Mutating a nanobody against Legionellales thioredoxin

The target is thioredoxin from Legionellales.

Target sequence: MLFLTESNFDEVVHSTECLLIEFSAAWCGPCKAYEQVLAACEKAFPNFTFAQIDIEEEFGLAEEFQVRSVPATMIIRNSVVVCMETGALTQSALTELLEQASLLDVSQLPR

Starting nanobody, numbered sequentially along the chain: DVQLVESGGGLVQPGGSLRLSCAASESISDIPLVAWYRQGPGEQRELVAVISSKGRTFYADSVKGRFTISRDNAKNMVYLLMSNLRPEDTAVYYCNRFGEDPWGQGTQVTVSS

Folding the sequences together gives this model.
């Protein structure tokens, strides 16, 4: 899982077609359980890059997106934020969000 | 319980410009992401642009280079400046907090000669 910081956030967002970001913290018990859901969905959606922001180390990013509880999930498709959810999502809920995000039209952008 | 109200739509010629406004009932610093969506006739609502609480902007590919989203914290406003408008930009435009219910009435933009 890729770690995002203030220094690489914009580069990764602009260079990644399908990006899922988990906001987490080392003290977050529910984040550990959510890790299993993320791992299953990462395997099911190999076109998505899964990344993590540690809200303790990257409090500027957490403040900007007003992440006040962890875990939280943000999905970015072609440099556009398309989803922002708080709480540990069930695998079925996260799968539905990833499927919806995958249906966005990307016909014009080769890499 | 923040309410967002759209305005500024109208009839414009192709190549023209129009600025849409999104008025918030509360401080926009309490809204981490404000988005503009649009829905053309018989089409699904699609995301157009997003702006973060610190002014970071995100655009759909179909509008990059033509549309600019901005915010004015003093006025609790978010704007969408649309330039070089095309007939395919004809739609009802909505501003919203990532598709949260309820949606506003929207503002109609019609691009026609």
């Amino acid at each position: 899982m890729l770690f995002l910081t203030e220094s690489n956030f914009d580069e990764v967002v602009h260079s990644t077609e399908c990006l899922l970001i988990e906001f987490s913290a080392a003290w977050c018990g529910p984040c550990k359980a959510y890790e299993q859901v993320l791992a299953a969905c990462e395997k099911a959606f190999p076109n998505f890059t899964f990344a993590q922001i540690d809200i303790e180390e990257e409090f500027g990013l957490a403040e900007e997106f007003q992440v006040r509880s962890v875990p939280a999930t943000m999905i970015i498709r072609n440099s556009v934020v398309v989803c922002m959810e708080t709480g540990a999502l069930t695998q079925s809920a996260l799968t539905e969000l990833l499927e919806q995000a995958s249906l966005l039209d990307v016909s014009q952008l080769p890499r | 319980d923040v309410q967002l109200v759209e305005s500024g739509g109208g009839l414009v010629q192709p190549g023209g410009s129009l600025r849409l406004s999104c008025a918030a009932s509360e401080s926009i610093s309490d809204i981490p992401l404000v988005a503009w969506y649009r829905q053309g006739p018989g089409e699904q609502r699609e995301l157009v642009a997003v702006i973060s609480s610190k002014g970071r902007t995100f655009y759909a590919d179909s509008v990059k280079g033509r549309f600019t989203i901005s915010r004015d914290n003093a006025k609790n406003m978010v704007y969408l400046l649309m330039s070089n408008l095309r007939p395919e930009d004809t739609a009802v435009y909505y501003c919203n907090r990532f598709g949260e219910d309820p949606w506003g009435q929207g503002t109609q933009v019609t691009v026609s000669s």

All structures and binding effects here are computed predictions, and it would take experiments to confirm them.

The first mutant is K54R, in the binder's CDR2 loop. K54 lies against the target's E63 and E64, forming a salt bridge with E63 and a hydrogen bond to the backbone of G60. Does K54R reduce the binder's predicted affinity?

Result: Yes, the prediction is that it does. The mutant cannot be placed reliably on the target, so its contacts are unknown. Arginine keeps the positive charge, which suggests that lysine's size and shape also matter here.

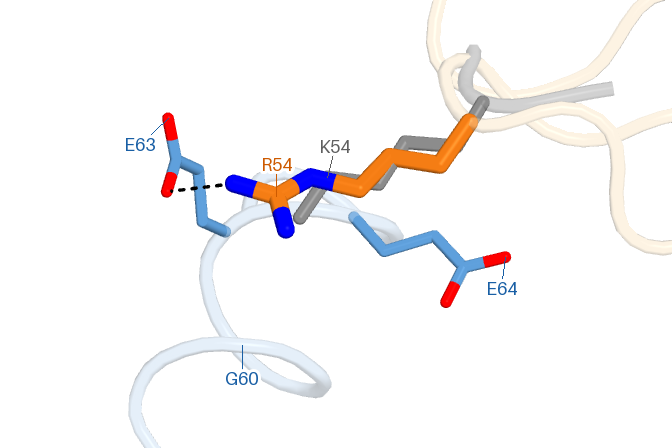
K54R beside target residues G60, E63 and E64, with the old side chain in gray, the new one in orange and the target's residues in blue. Each close-up shows one of several predicted models, with close polar atoms joined by dashes; the discussion ignores those that don't recur across predictions.

In CDR1, the backbone of S29 hydrogen-bonds to the target's Q66, and P32 rests on the target's F65 and Q66. Does S29L/P32H undermine what the starting design already does well?

Result: Yes, it undermines the modelled binding, and no clear arrangement of the complex emerges. Histidine gives up proline's compact, rigid ring, which could unsettle the loop, though the added bulk of leucine may contribute too.

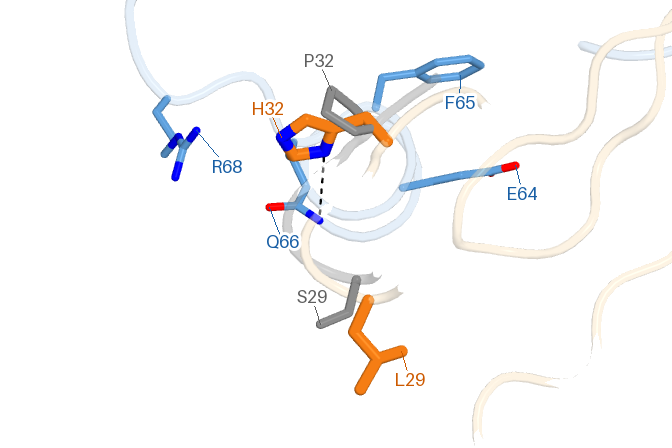
S29L/P32H with the target's E64, F65, Q66 and R68.

P32F/F58M changes two binder residues that meet the target's F65. P32 also touches target Q66, while F58, in CDR2, reaches target S79 and V81. What is the verdict: tighter, looser or the same binding?

Result: Looser, as computed, with the binder's position left uncertain. Phenylalanine may be too large for the proline's place, and flexible methionine may cover the hydrophobic patch less well than a flat ring. The two effects cannot be separated.

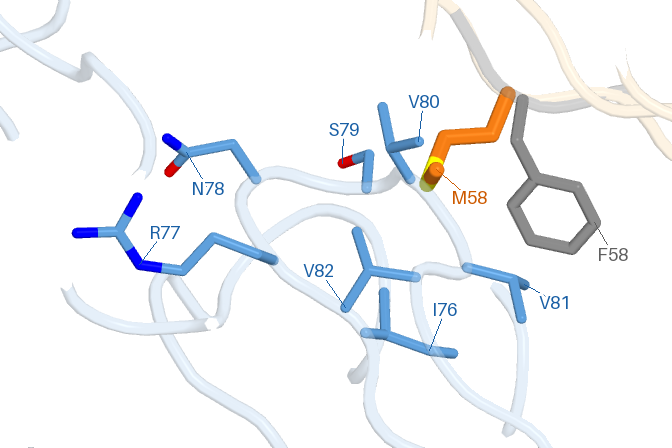
F58M laid onto the earlier design's pose, near the target's I76, S79, V80 and V81.

D30, in CDR1, only grazes the target's Q66. At a best estimate, does D30G strengthen, weaken or preserve binding?

Result: It preserves binding, by this estimate. Glycine makes the same marginal contact, so the aspartate side chain seems to add little. The starting design remains the current lead.

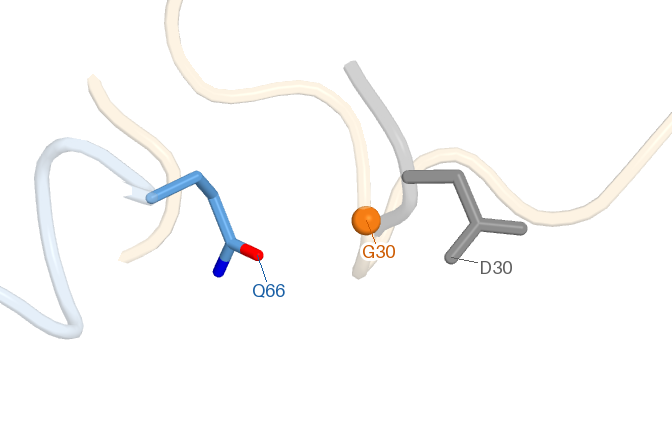
D30G next to the target's Q66.

P32A/S53G shrinks two binder residues: the proline against the target's F65 and Q66, and a CDR2 serine that hydrogen-bonds to the backbone of target E64. Does this mutant bind less well than the current lead?

Result: Yes, it is predicted to bind less well. There is no dependable structure to inspect, but both mutations give the backbone more freedom and S53G removes a hydroxyl. Either could make the loops less ready to meet the target.

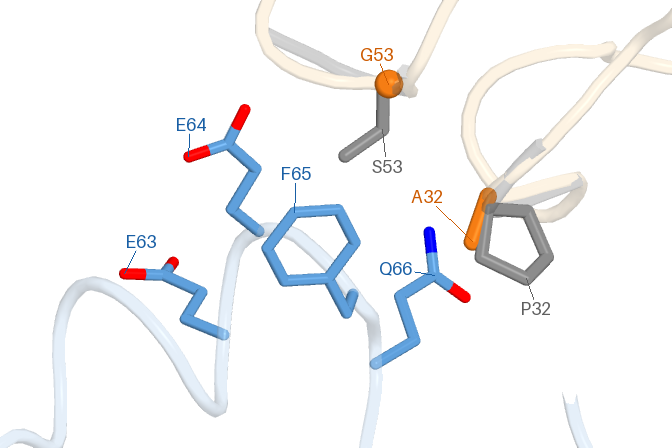
P32A/S53G overlaid on the earlier design's pose, with the target's E63, E64, F65 and Q66.

F58L changes only the binder ring that sits against the target's F65, S79 and V81. Does it lower the expected affinity?

Result: Yes, expected affinity falls, and the way the mutant would dock is unclear. Since leucine is also hydrophobic, the likely loss is the reach and flat surface of the aromatic ring.

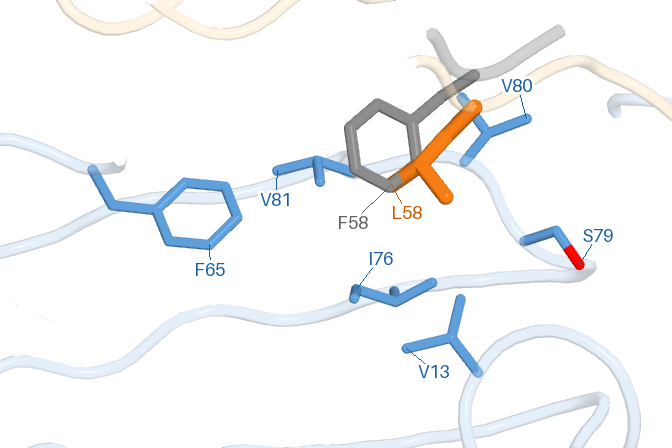
F58L among the target's V13, F65, I76, S79, V80 and V81.

S29A/F98W pairs a CDR1 mutation with one in CDR3. S29 holds the target's Q66 through a backbone hydrogen bond, and F98 lies along the target strand formed by V81, V82, C83 and M84. Does the pair undercut the current lead?

Result: Yes, predicted binding suffers, and the new contacts cannot be assigned. Alanine can in principle keep a backbone hydrogen bond, so crowding by tryptophan is a plausible cause, although neither mutation is tested alone.

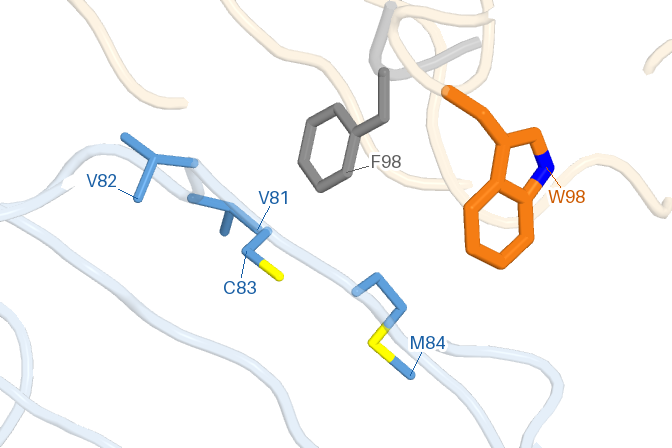
F98W placed on the earlier design's pose, beside the target's V81, V82, C83 and M84.

L33, in CDR1, touches the target's F65, and the binder's S53 bonds to the backbone of target E64. Is binding with L33R/S53A tighter, looser or the same?

Result: Looser, in the prediction, with no well-defined complex. Arginine brings a charge to a hydrophobic contact, while alanine lacks serine's hydrogen-bonding hydroxyl. Either or both could account for the loss.

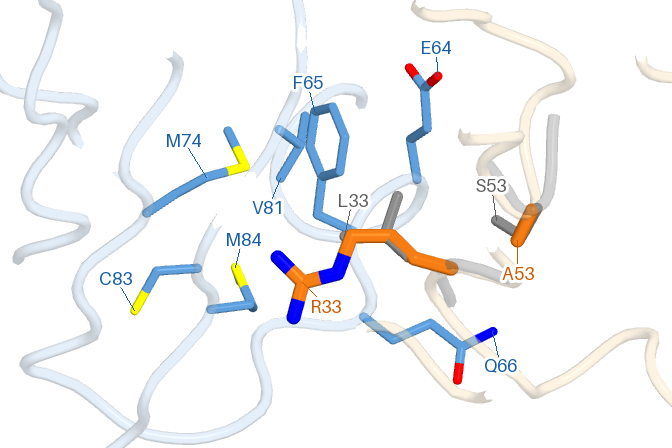
L33R/S53A laid onto the earlier design's pose, with target residues including E64, F65, M74 and V81.

D30G/Y59L alters two binder residues on the rim of the interface. D30 brushes the target's Q66, and Y59, in CDR2, skims the target's N78, S79 and V80. Should we expect the pair to strengthen, weaken or preserve binding?

Result: It strengthens binding, by this estimate, and the mutant becomes the current lead. Because D30G alone makes little difference, the gain probably comes from Y59L, by itself or with the glycine's help. Both new residues keep the same faint contacts, which do not explain it. The neighboring F58 now also meets the target's V13 and V80, so the smaller leucine may let that ring settle more fully.

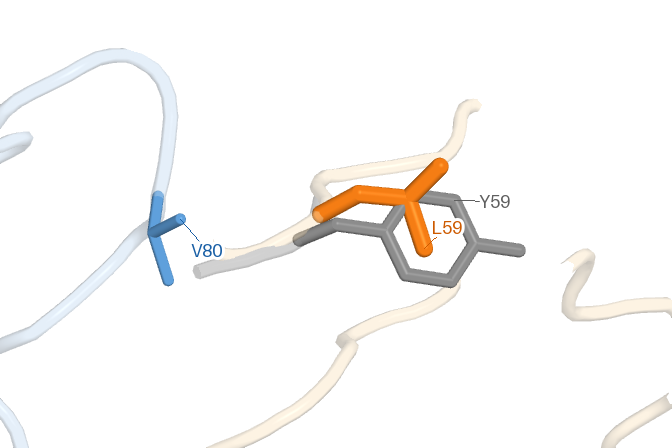
Y59L next to the target's V80.

F58Y adds a hydroxyl to the binder ring that now contacts the target's V13, F65, S79, V80 and V81. Does this mutant bind less well than the current lead?

Result: Yes, it is modelled to bind far less well, and it has no reliable placement. A likely reason is that this largely hydrophobic pocket offers the hydroxyl too little room or no suitable hydrogen-bond partner. Together with F58L, this points to a close fit for phenylalanine.

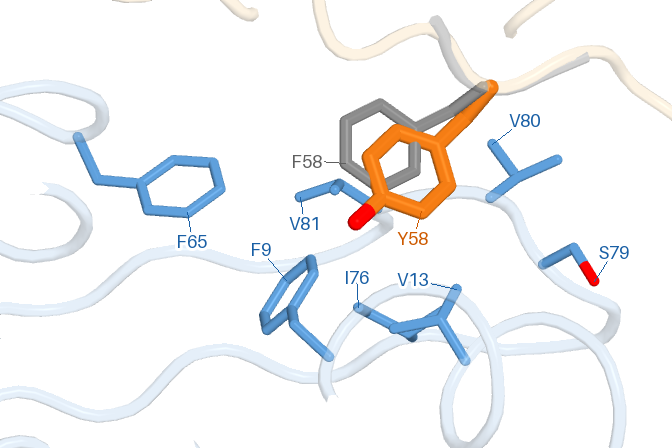
F58Y overlaid on the earlier design's pose, among target residues including F9, V13, F65 and V81.

R56W/F58Y combines that tyrosine with a second CDR2 mutation. R56 leans on the target's F9 and E64 and forms salt bridges with its D10 and E64. Does the combination reduce affinity?

Result: Yes, computed affinity drops sharply, and the bound structure is uncertain. Tryptophan cannot replace the salt bridges, but F58Y is already very costly alone. We can say only that R56W fails to rescue it.

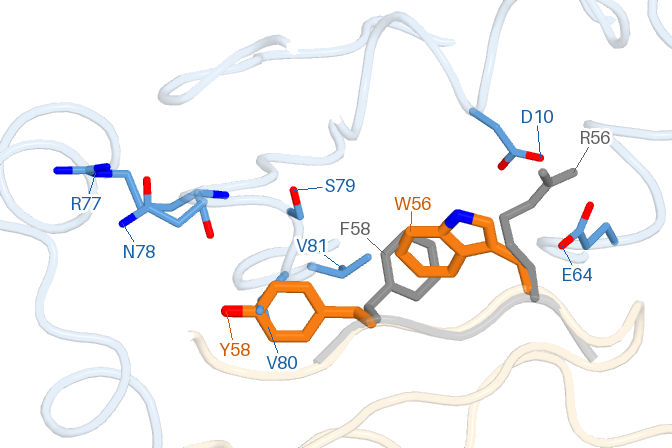
R56W/F58Y placed on the earlier design's pose, with target residues including D10, E64, S79 and V81.

P32M/L59M puts methionine at two binder positions. P32 sits against the target's F65 and Q66, while L59 is just within reach of the target's N78, S79 and V80. Does this undermine what the current lead does well?

Result: Yes, it severely undermines predicted binding, leaving no trustworthy view of the contacts. Every mutant so far that replaces P32 fares worse, which suggests that the rigid ring matters, though each also carries another mutation.

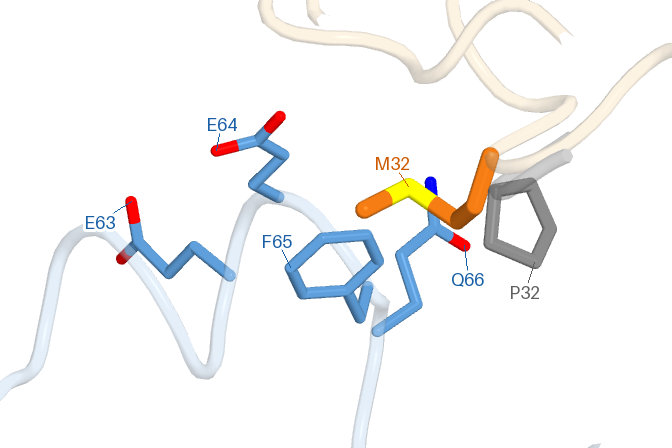
P32M laid onto the earlier design's pose, near the target's E63, E64, F65 and Q66.

F98L swaps the CDR3 ring lying along the target's V81, V82, C83 and M84 for a smaller, branched side chain. What is the verdict: tighter, looser or the same?

Result: Much tighter, as predicted, and F98L joins the current lead. L98 contacts the target's V81, C83 and M84 but loses V82, while the binder's F58 gains a contact with target F9. Leucine may fit the strand more comfortably and let the binder seat better elsewhere. That would agree with the poor showing of the mutant carrying the larger tryptophan here.

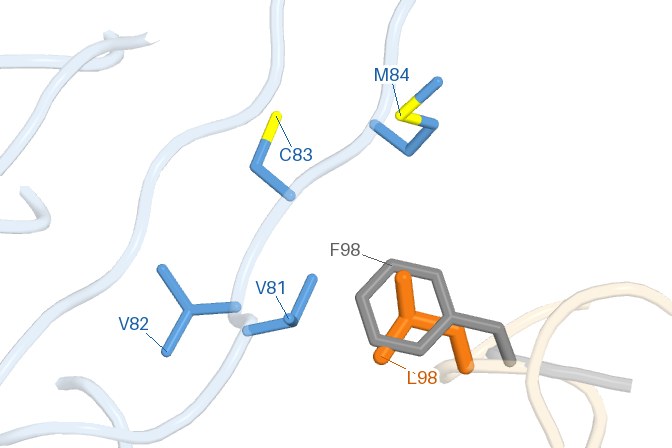
F98L against the target's V81, V82, C83 and M84.

Neither V34 in CDR1 nor E100 in CDR3 makes a consistent contact with the target. What is the best estimate for V34M/E100D: does it strengthen, weaken or preserve binding?

Result: It preserves binding, by this estimate. The new residues make no lasting contact either, which probably explains the tolerance. The current lead stays as it is.

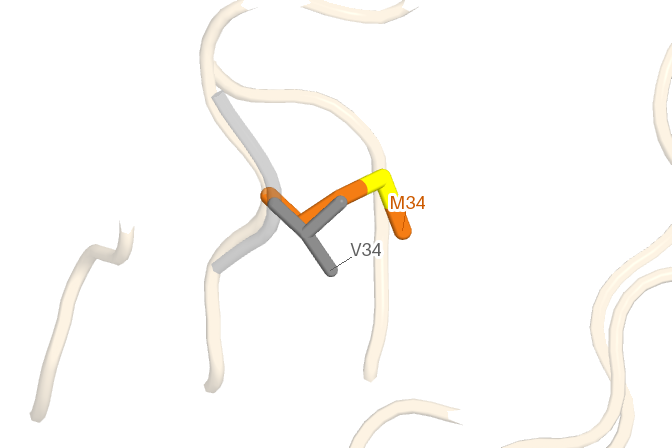
V34M, with no target residue close enough to be drawn.

T57A/E100D pairs the same CDR3 mutation with one in CDR2, between the binder's R56 and F58. Like E100, T57 has no stable contact with the target. Does this mutant bind less well than the current lead?

Result: No, it is predicted to bind better, and both mutations are kept. Neither new residue engages the target steadily, so contacts do not explain the gain. E100D brings no benefit alongside V34M, which hints at an effect of T57A on the shape of CDR2, but no mutant isolates it.

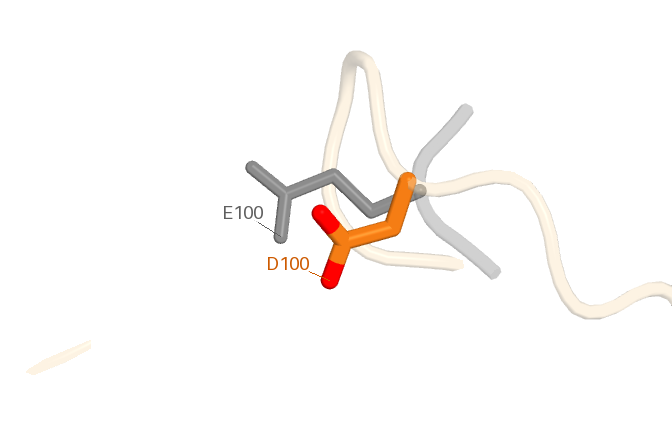
E100D, with no target residue near enough to show.

V50Y/R56A enlarges one CDR2 residue and trims another. V50 lightly touches the target's V80 and V81, while R56 contacts target F9 and pairs with the charges of target D10 and E64. Does this reduce the binder's affinity?

Result: Yes, predicted affinity falls a long way, and the mutant is set aside. Its position on the target is unresolved. Alanine cannot form the salt bridges and tyrosine may crowd the target strand, so either could be responsible.

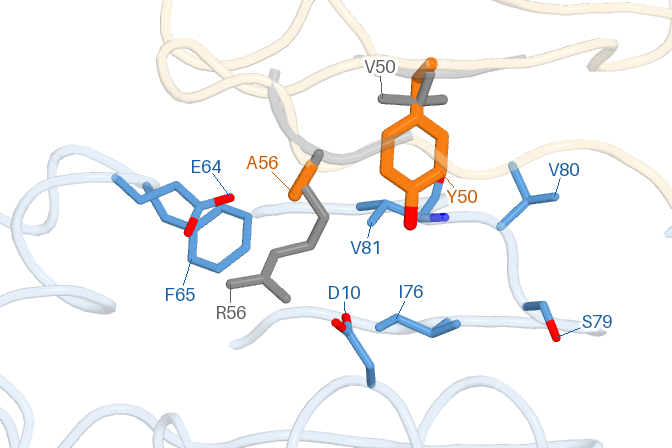
V50Y/R56A overlaid on the earlier design's pose, with target residues including D10, E64, V80 and V81.

The best design overall is D30G/T57A/Y59L/F98L/E100D. It is predicted to bind far better than the starting nanobody, and its interface is modelled with confidence.

Final sequence: DVQLVESGGGLVQPGGSLRLSCAASESISGIPLVAWYRQGPGEQRELVAVISSKGRAFLADSVKGRFTISRDNAKNMVYLLMSNLRPEDTAVYYCNRLGDDPWGQGTQVTVSS

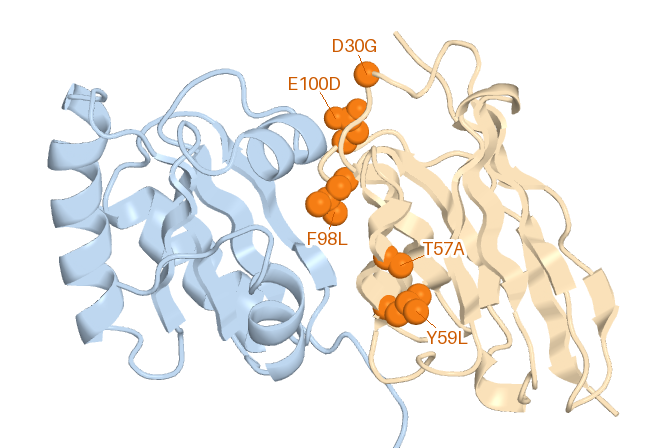
The whole final complex, with the target in pale blue, the binder in pale orange and the side chains that differ from the start as orange spheres.

The predictions favor a binder that fits the target's hydrophobic patch closely and meets the nearby acidic residues with positive charge. On the hydrophobic side, they prefer phenylalanine at binder position 58, against the target's F9, V13, F65, S79, V80 and V81. At binder position 98 they prefer leucine, which in the final model rests on target V81 and V82. The binder's P32 and L33 cover target F65, and its framework residue L47, never mutated here, lies on target V80 and V82.

On the polar side, the favored design keeps K54 paired with target E63, and R56 with target D10 and E64. The binder's small serines S52 and S53 hydrogen-bond to target E64, and the backbone of its S29 bonds to target Q66. Of these, only K54 is tested alone.

The clearest things to avoid are leucine or tyrosine at binder position 58 and arginine at 54. Paired mutations also argue, less directly, against replacing P32, S53 or R56, putting a charge at 33, or adding large rings at 50 or 98. The predicted gains all come from mutants with smaller side chains, at position 98 or around the edges of the interface, that leave the other main contact residues in place.